# Designing a minibinder for a Streptomyces PRC-barrel domain containing protein

The target is a PRC-barrel domain containing protein from Streptomyces.

Target sequence, possibly a single domain: METWEGTGAVTTGITLRWGRHELMGQLVTDPTTGRVGRLDGVLEHVARGAGRVLRVEAHMRPVDGSGVEWTADANALVPMTESS

Starting binder sequence: NIMKEYIKKIAFEVLEMYLDEALSLLEEDDEDEPIEKKIQFKFKGAVVFLHINKFKDDDGENAVALVIYIRKKDVKMLFEFVVTKNGISLKIQ

Folding the sequences together gives this model.
Amino acid sequence: METWEGTGAVTTGITLRWGRHELMGQLVTDPTTGRVGRLDGVLEHVARGAGRVLRVEAHMRPVDGSGVEWTADANALVPMTESS
Amino acid sequence: NIMKEYIKKIAFEVLEMYLDEALSLLEEDDEDEPIEKKIQFKFKGAVVFLHINKFKDDDGENAVALVIYIRKKDVKMLFEFVVTKNGISLKIQ
């Protein structure tokens, strides 16, 4: 599966690096899709040179350990609550 | 670690899959088009996220980064291959 992201006139390039997240390893809700999953990893998308973090990408695993993973905006994740 | 060595082998195989594209991007002389491509797939039981981008290095020479996240079971690794006219460098995080 391929996706395209366009950016304006940026020629400095992008690298990825491991990020930290307070909810790492926990069950969280991705509010953009309503999906619940385990926060398995975080990758920061960083502009080369200036070092500015452009986005923070969460790698989500399904609760049951199935193989259908997805990515989400790490800054939007909320902890799953068991309260009704 | 046997799993980490296996994942490293997968990373080099992914590099092989995309090396021709990286070399083609490197040879393009189109200064007006920033190139960034994201690809997700499964390969040999691993989840692979590949990020390809073209940039100018500190010397002003064209470079193509292939940044590869690989997860197999509970082991995750992040690789960066930078392809230039002078060769390929590797960084593992």

All structures and binding outcomes described here are computed predictions, not measurements.

## The Trp18 patch and the strand leading to it

What does p.Gln40Ser/p.Lys76Leu do to the starting binder?

Result: The variant is expected to be a stronger binder, and both substitutions carry forward. In the binder's fourth strand, Leu76 gives up lysine's salt bridge and hydrogen bond with target Asp40 but still rests against target Trp18. A nonpolar side chain may suit that aromatic ring better, although Ser40, which has no stable target contact, could also contribute.

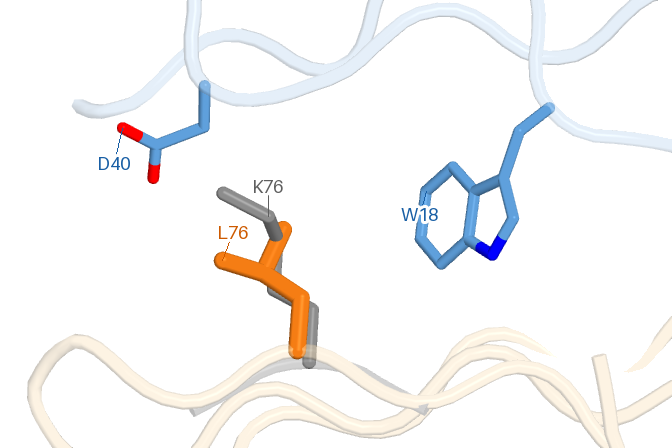
The p.Lys76Leu site, with the old side chain gray, the new one orange, and target Trp18 and Asp40 blue. Only one of the repeated predictions is pictured each time, with dashes for its possible hydrogen bonds; the text counts only contacts that most of the models share.

How does p.Asn53Tyr/p.Glu80Tyr compare with the best design so far?

Result: It is far inferior by the score. Binder Asn53 normally hydrogen bonds to the target's Ile14 backbone, while binder Glu80 bonds to target Thr15 and pairs with Arg48. Bulky, neutral tyrosines probably cannot reproduce these links, and no reliable complex is predicted.

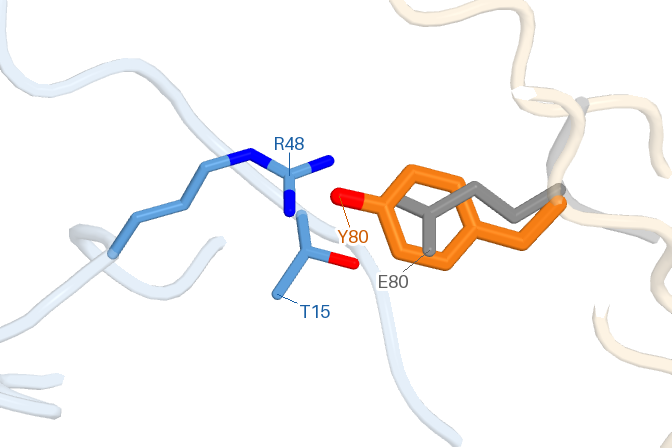
Target Thr15 and Arg48 beside p.Glu80Tyr, overlaid on the earlier pose.

What follows from p.Glu36Ala/p.Phe55Gly/p.Gln93Met?

Result: The combination is computed to be highly unfavorable, and the binder's placement becomes uncertain. It removes the acid paired with target Arg55, the ring covering target Thr12, Gly13 and Arg48, and the amide bonded to the target's Leu16 backbone. Any of these losses could matter.

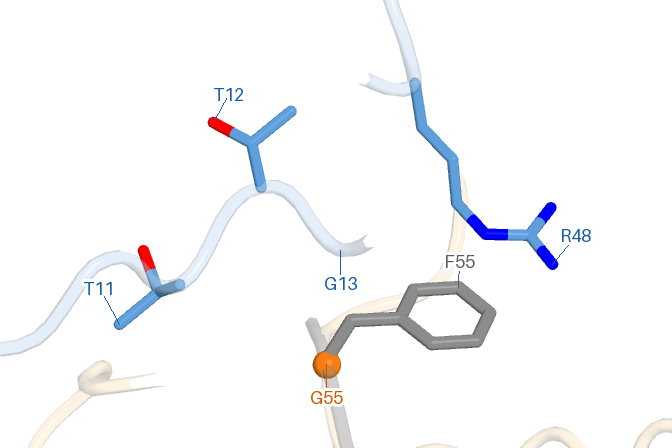
The p.Phe55Gly site on the earlier pose, with target Thr11, Thr12, Gly13 and Arg48.

How does p.Asp32Tyr/p.Met77Leu/p.Gln93Val fare?

Result: A much weaker binder is expected. Binder Gln93 hydrogen bonds with target Leu16 and Trp18 and lies against Arg17, whereas Val93 only grazes them. Binder Leu76 also loses its Trp18 contact. Since binder positions 32 and 77 hardly engage the target, losing Gln93 is the likeliest cause.

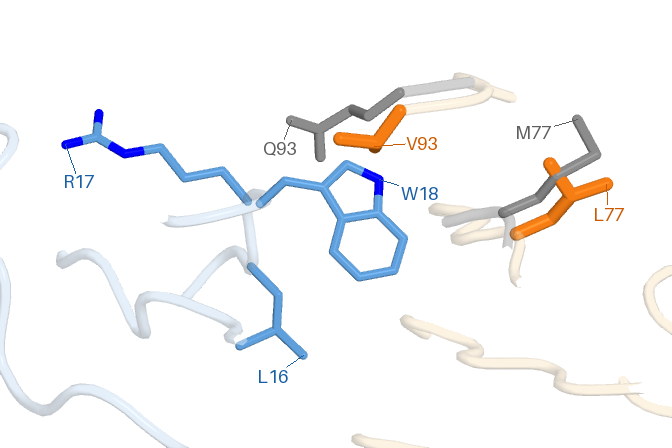
Substitutions p.Gln93Val/p.Met77Leu near target Leu16, Arg17 and Trp18.

What is the effect of p.Lys37Glu/p.Ser40Gln/p.Val67Asn?

Result: This variant is superior by the score and becomes the best design so far. In the binder's third strand, Asn67 keeps valine's packing against target Leu16 and adds a hydrogen bond to its backbone. The restored binder Gln40 bonds to the target's Glu69 backbone, while Glu37 makes no lasting contact. Both amides may help by satisfying exposed backbone groups.

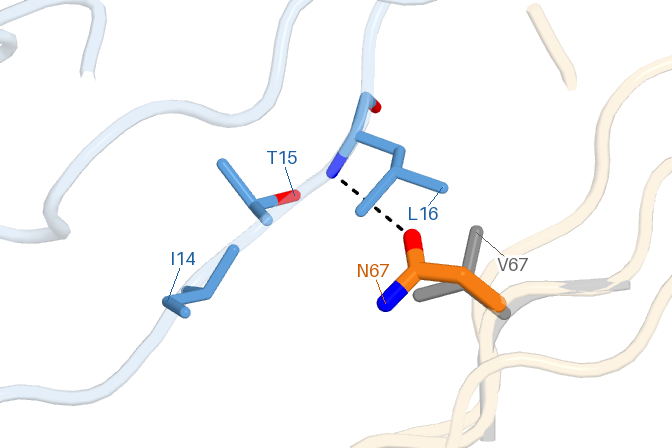
The p.Val67Asn site alongside target Ile14, Thr15 and Leu16.

Where does p.Lys56Gln/p.Asp74Ser/p.Leu76Gln leave the design?

Result: It is expected to be a weaker binder. Binder Ser74 loses the salt bridge to target Arg61, and polar Gln76 scarcely reaches target Trp18. A new main-chain hydrogen bond between binder Gln56 and target Thr11 apparently does not compensate.

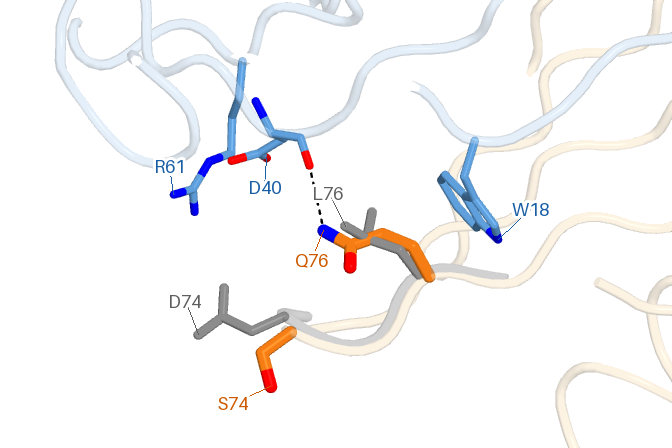
Target Trp18, Asp40 and Arg61 around p.Leu76Gln/p.Asp74Ser.

## The central sheet and its charged borders

What happens with p.Glu36Asp/p.Ala65Leu/p.Asn67His?

Result: These substitutions are computed to be very unfavorable, leaving no dependable binding geometry. Binder Asp36 keeps its charge but may be too short to reach target Arg55. The larger Leu65 and His67 could also crowd the target strand around Ile14 and Leu16.

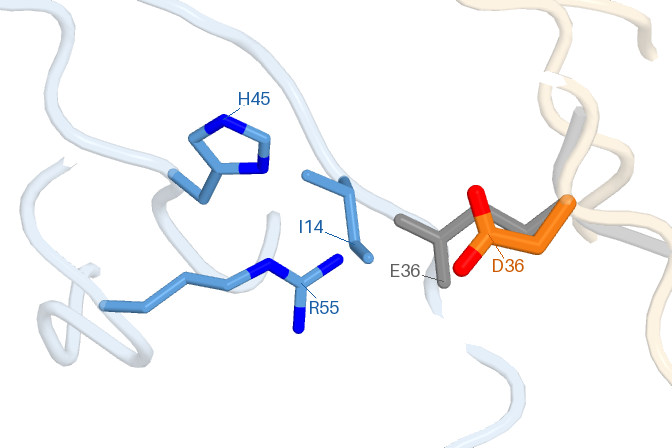
The p.Glu36Asp site on the earlier pose, with target Ile14, His45 and Arg55.

How does the binder respond to p.Phe49Tyr/p.Phe55Ile/p.Arg71Pro?

Result: The variant is far inferior by the score and cannot be placed reliably. Binder Arg71 normally forms salt bridges with target Asp40 and Glu69, and proline removes that charge and may distort the third strand. The binder rings facing target His59 and Arg48 change too, so the cause is not isolated.

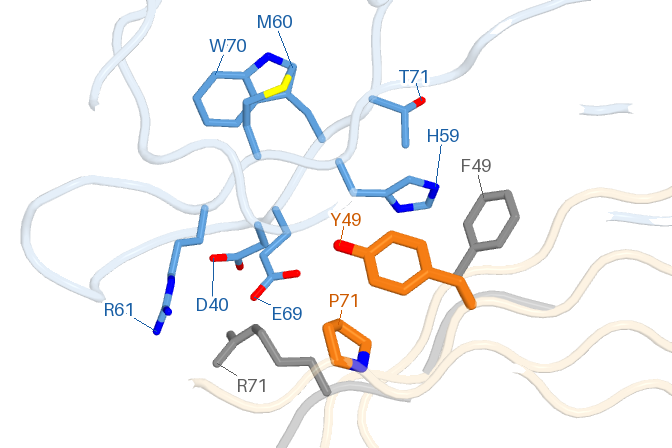
Substitutions p.Arg71Pro/p.Phe49Tyr on the earlier pose, near target Asp40, His59, Arg61 and Glu69.

What about p.Phe49Arg/p.Tyr69Leu?

Result: This pair is expected to give a much weaker binder. Both new residues still touch target His59, but binder positions 69 and 78 lose target Leu43, and binder Gln40 loses its hydrogen bond. The original aromatic rings probably fill this surface better than a flexible cation and a smaller aliphatic group.

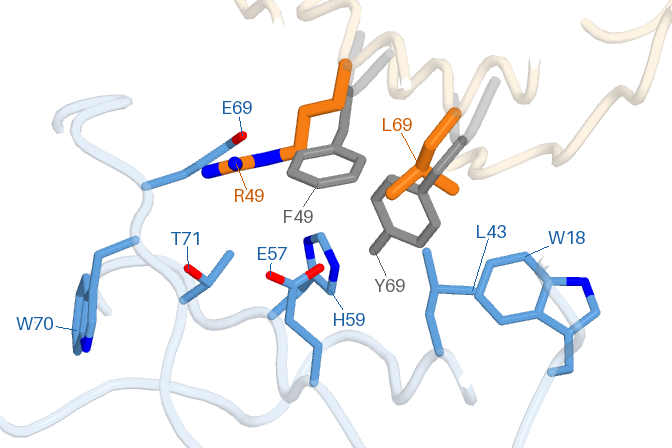
Target Trp18, Leu43, His59 and Glu69 around p.Tyr69Leu/p.Phe49Arg.

What does p.Glu36Tyr/p.Gln40Phe/p.Tyr69Ile change?

Result: The design is inferior by the score. Binder Tyr36 forfeits the salt bridge to target Arg55, Phe40 the hydrogen bond to target Glu69, and Ile69 the contact with target Trp18. Binder Asn67 also loses its hydrogen bond. Together these seem to outweigh a new bond from binder Lys38 to target Thr71.

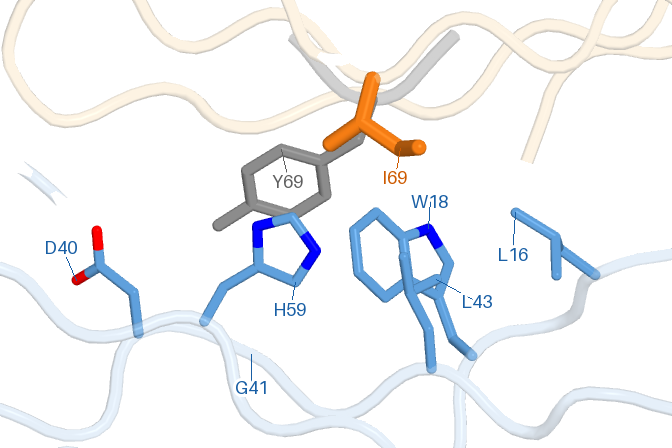
The p.Tyr69Ile site among target Leu16, Trp18, Leu43 and His59.

How does p.Gln40Lys/p.Asn67Val/p.Asp74Glu perform?

Result: It is computed to be strongly unfavorable. Binder Lys40 and Glu74 preserve the hydrogen bond and salt bridge at their positions, but Val67 cannot bond through its side chain to the target's Leu16 backbone. That points to Asn67 as important, although binder Arg71 also loses its packing against target Arg61.

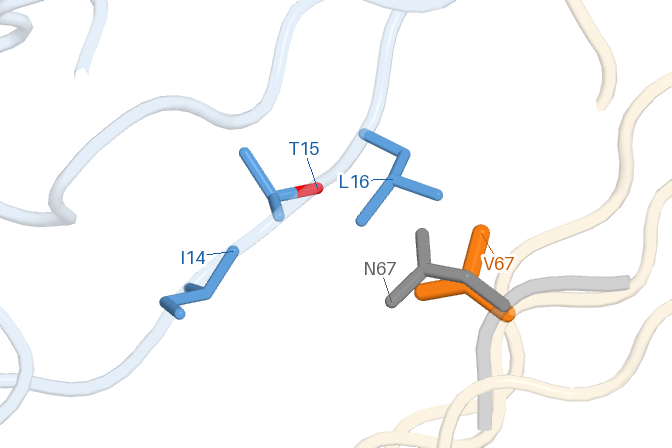
Target Ile14, Thr15 and Leu16 beside p.Asn67Val.

What comes of p.Lys38His/p.Asn53Trp/p.Asn67Phe?

Result: A far weaker binder is expected. The new rings at 53 and 67 lie against the target strand from Ile14 to Leu16, but both asparagine hydrogen bonds disappear. So do the salt bridges from binder Lys38 and Glu36 to target Glu57 and Arg55. Nonpolar bulk appears a poor replacement for these polar links.

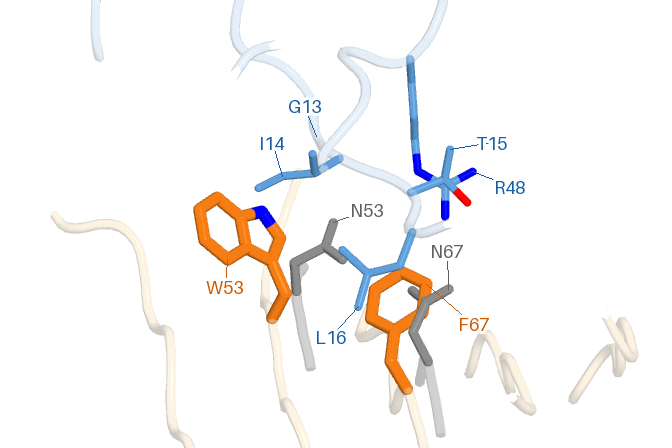
Substitutions p.Asn67Phe/p.Asn53Trp with target Ile14, Thr15, Leu16 and Arg48.

How does p.Arg71Lys/p.Met77Tyr/p.Leu78Lys compare?

Result: By the score it is greatly inferior, and no trustworthy complex emerges. Binder Leu78 normally nestles among target Leu16, Arg17, Trp18 and Leu43, where lysine would probably bury a charge near another positive group. Lys71 may also reproduce arginine's salt bridges poorly.

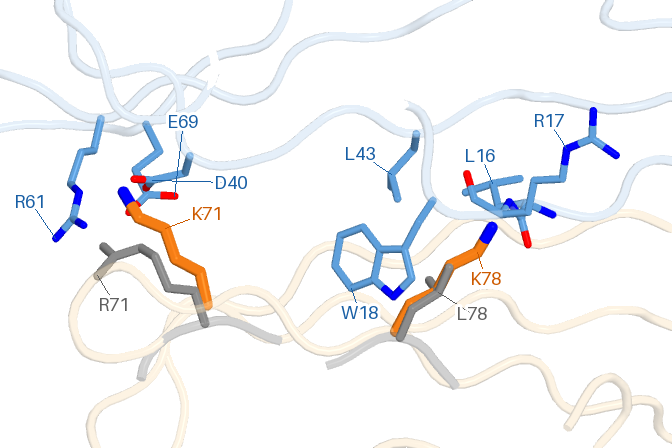
Substitutions p.Leu78Lys/p.Arg71Lys on the earlier pose, near target Leu16, Trp18, Asp40, Leu43 and Glu69.

## The edges near Glu69, Arg61 and Arg48

What is the outcome of p.Gln40Thr/p.Val47Phe?

Result: The variant is about level by the score and is not kept. Binder Thr40 loses the hydrogen bond to target Glu69, while Phe47 lies against that residue as valine does. New packing between binder Phe49 and target Leu43 may offset the loss.

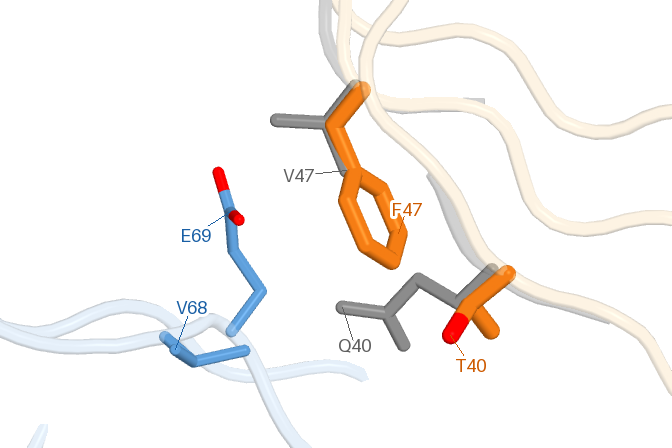
Target Val68 and Glu69 beside p.Val47Phe/p.Gln40Thr.

What happens with p.Phe43Leu/p.Lys73Arg/p.Leu76Pro?

Result: The set is computed to be favorable, and all three substitutions carry forward. Binder Arg73, in a loop, gains a hydrogen bond through its backbone to target Arg61. Pro76 keeps a nonpolar contact with target Trp18, while Leu43 has no persistent target partner. Proline may steady the neighboring loop, but no single substitution can be credited.

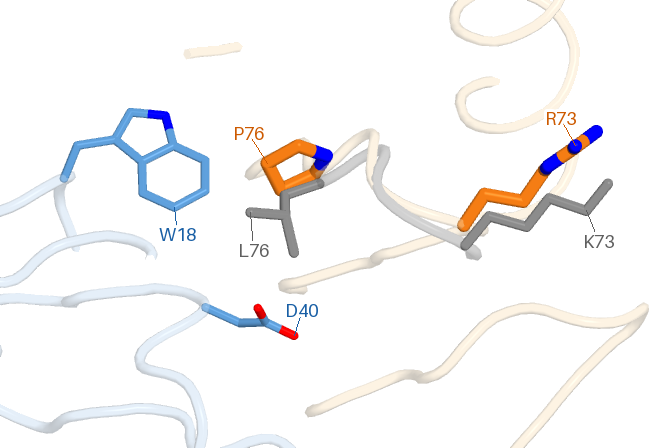
Substitutions p.Leu76Pro/p.Lys73Arg with target Trp18 and Asp40.

How does p.Glu36Arg/p.Asn53Phe/p.Glu80Val fare?

Result: It is expected to be a much weaker binder, with no well-defined placement. The binder loses the acids that pair with target Arg55 and Arg48, along with the amide that bonds to the target's Ile14 backbone. Arg36 may additionally repel target Arg55.

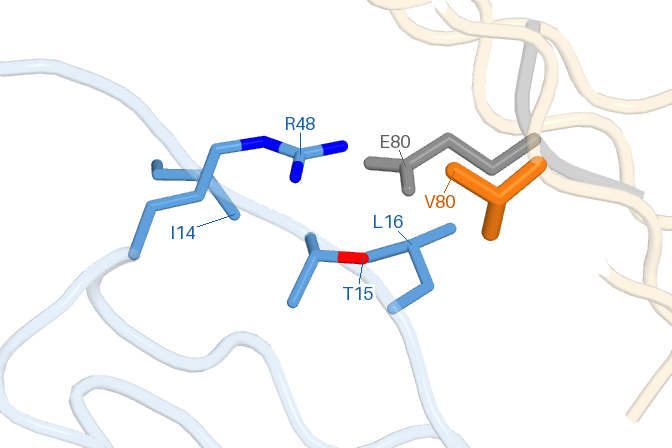
The p.Glu80Val site on the earlier pose, with target Ile14, Thr15, Leu16 and Arg48.

What does p.Gln40Lys/p.Lys42Arg/p.Phe49Tyr do?

Result: It is computed to be roughly neutral and is not adopted. Binder Arg42 gains a salt bridge to target Glu69 and a hydrogen bond to the Gly67 backbone. Lys40 keeps its hydrogen bond, and Tyr49 still covers target His59 and Thr71. The gains may be cancelled as binder Lys38 loses target Glu57 and binder His51 loses target Leu16.

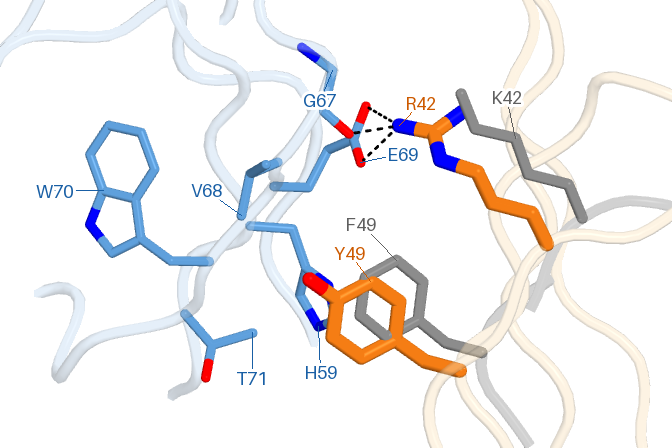
Target His59, Gly67, Glu69 and Thr71 around p.Phe49Tyr/p.Lys42Arg.

## The whole interface

The best design overall carries p.Lys37Glu/p.Phe43Leu/p.Val67Asn/p.Lys73Arg/p.Lys76Pro. It is far superior to the start by the score, and its interface is predicted with confidence.

Final binder sequence: NIMKEYIKKIAFEVLEMYLDEALSLLEEDDEDEPIEEKIQFKLKGAVVFLHINKFKDDDGENAVALNIYIRKRDVPMLFEFVVTKNGISLKIQ

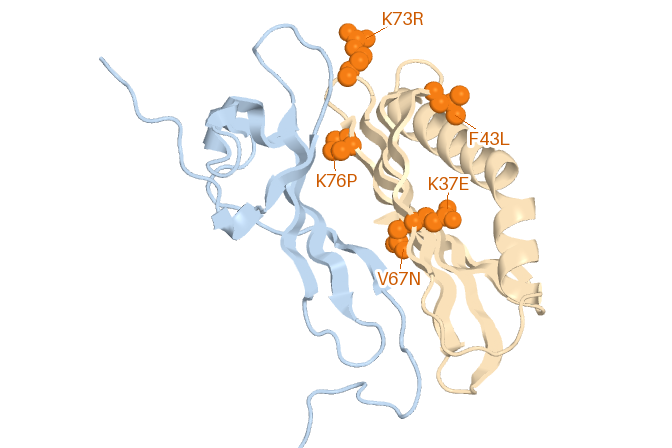
The final complex, with the target pale blue, the binder pale orange, and side chains that differ from the start as orange spheres.

The predictions favor amides at binder positions 53, 67 and 93, which hydrogen bond to the target backbone at Ile14 and Leu16. Across target Trp18, Leu43 and His59, they favor aromatic binder residues at 49 and 69, leucine at 78, and nonpolar proline or leucine at 76. Binder Phe55 covers the target loop at Thr12 and Gly13.

Around this center, the favored design matches charges: binder Glu36, Asp74 and Glu80 meet target Arg55, Arg61 and Arg48, while binder Lys38 and Arg71 meet target acids. Binder positions 40, 42 and 47 appear more tolerant.

Because every variant combines substitutions, these preferences remain inferences. The predictions argue against replacing the backbone-binding amides with hydrophobic groups, putting charge into the nonpolar center, shrinking Tyr69, or stripping away the acids that face the target's arginines.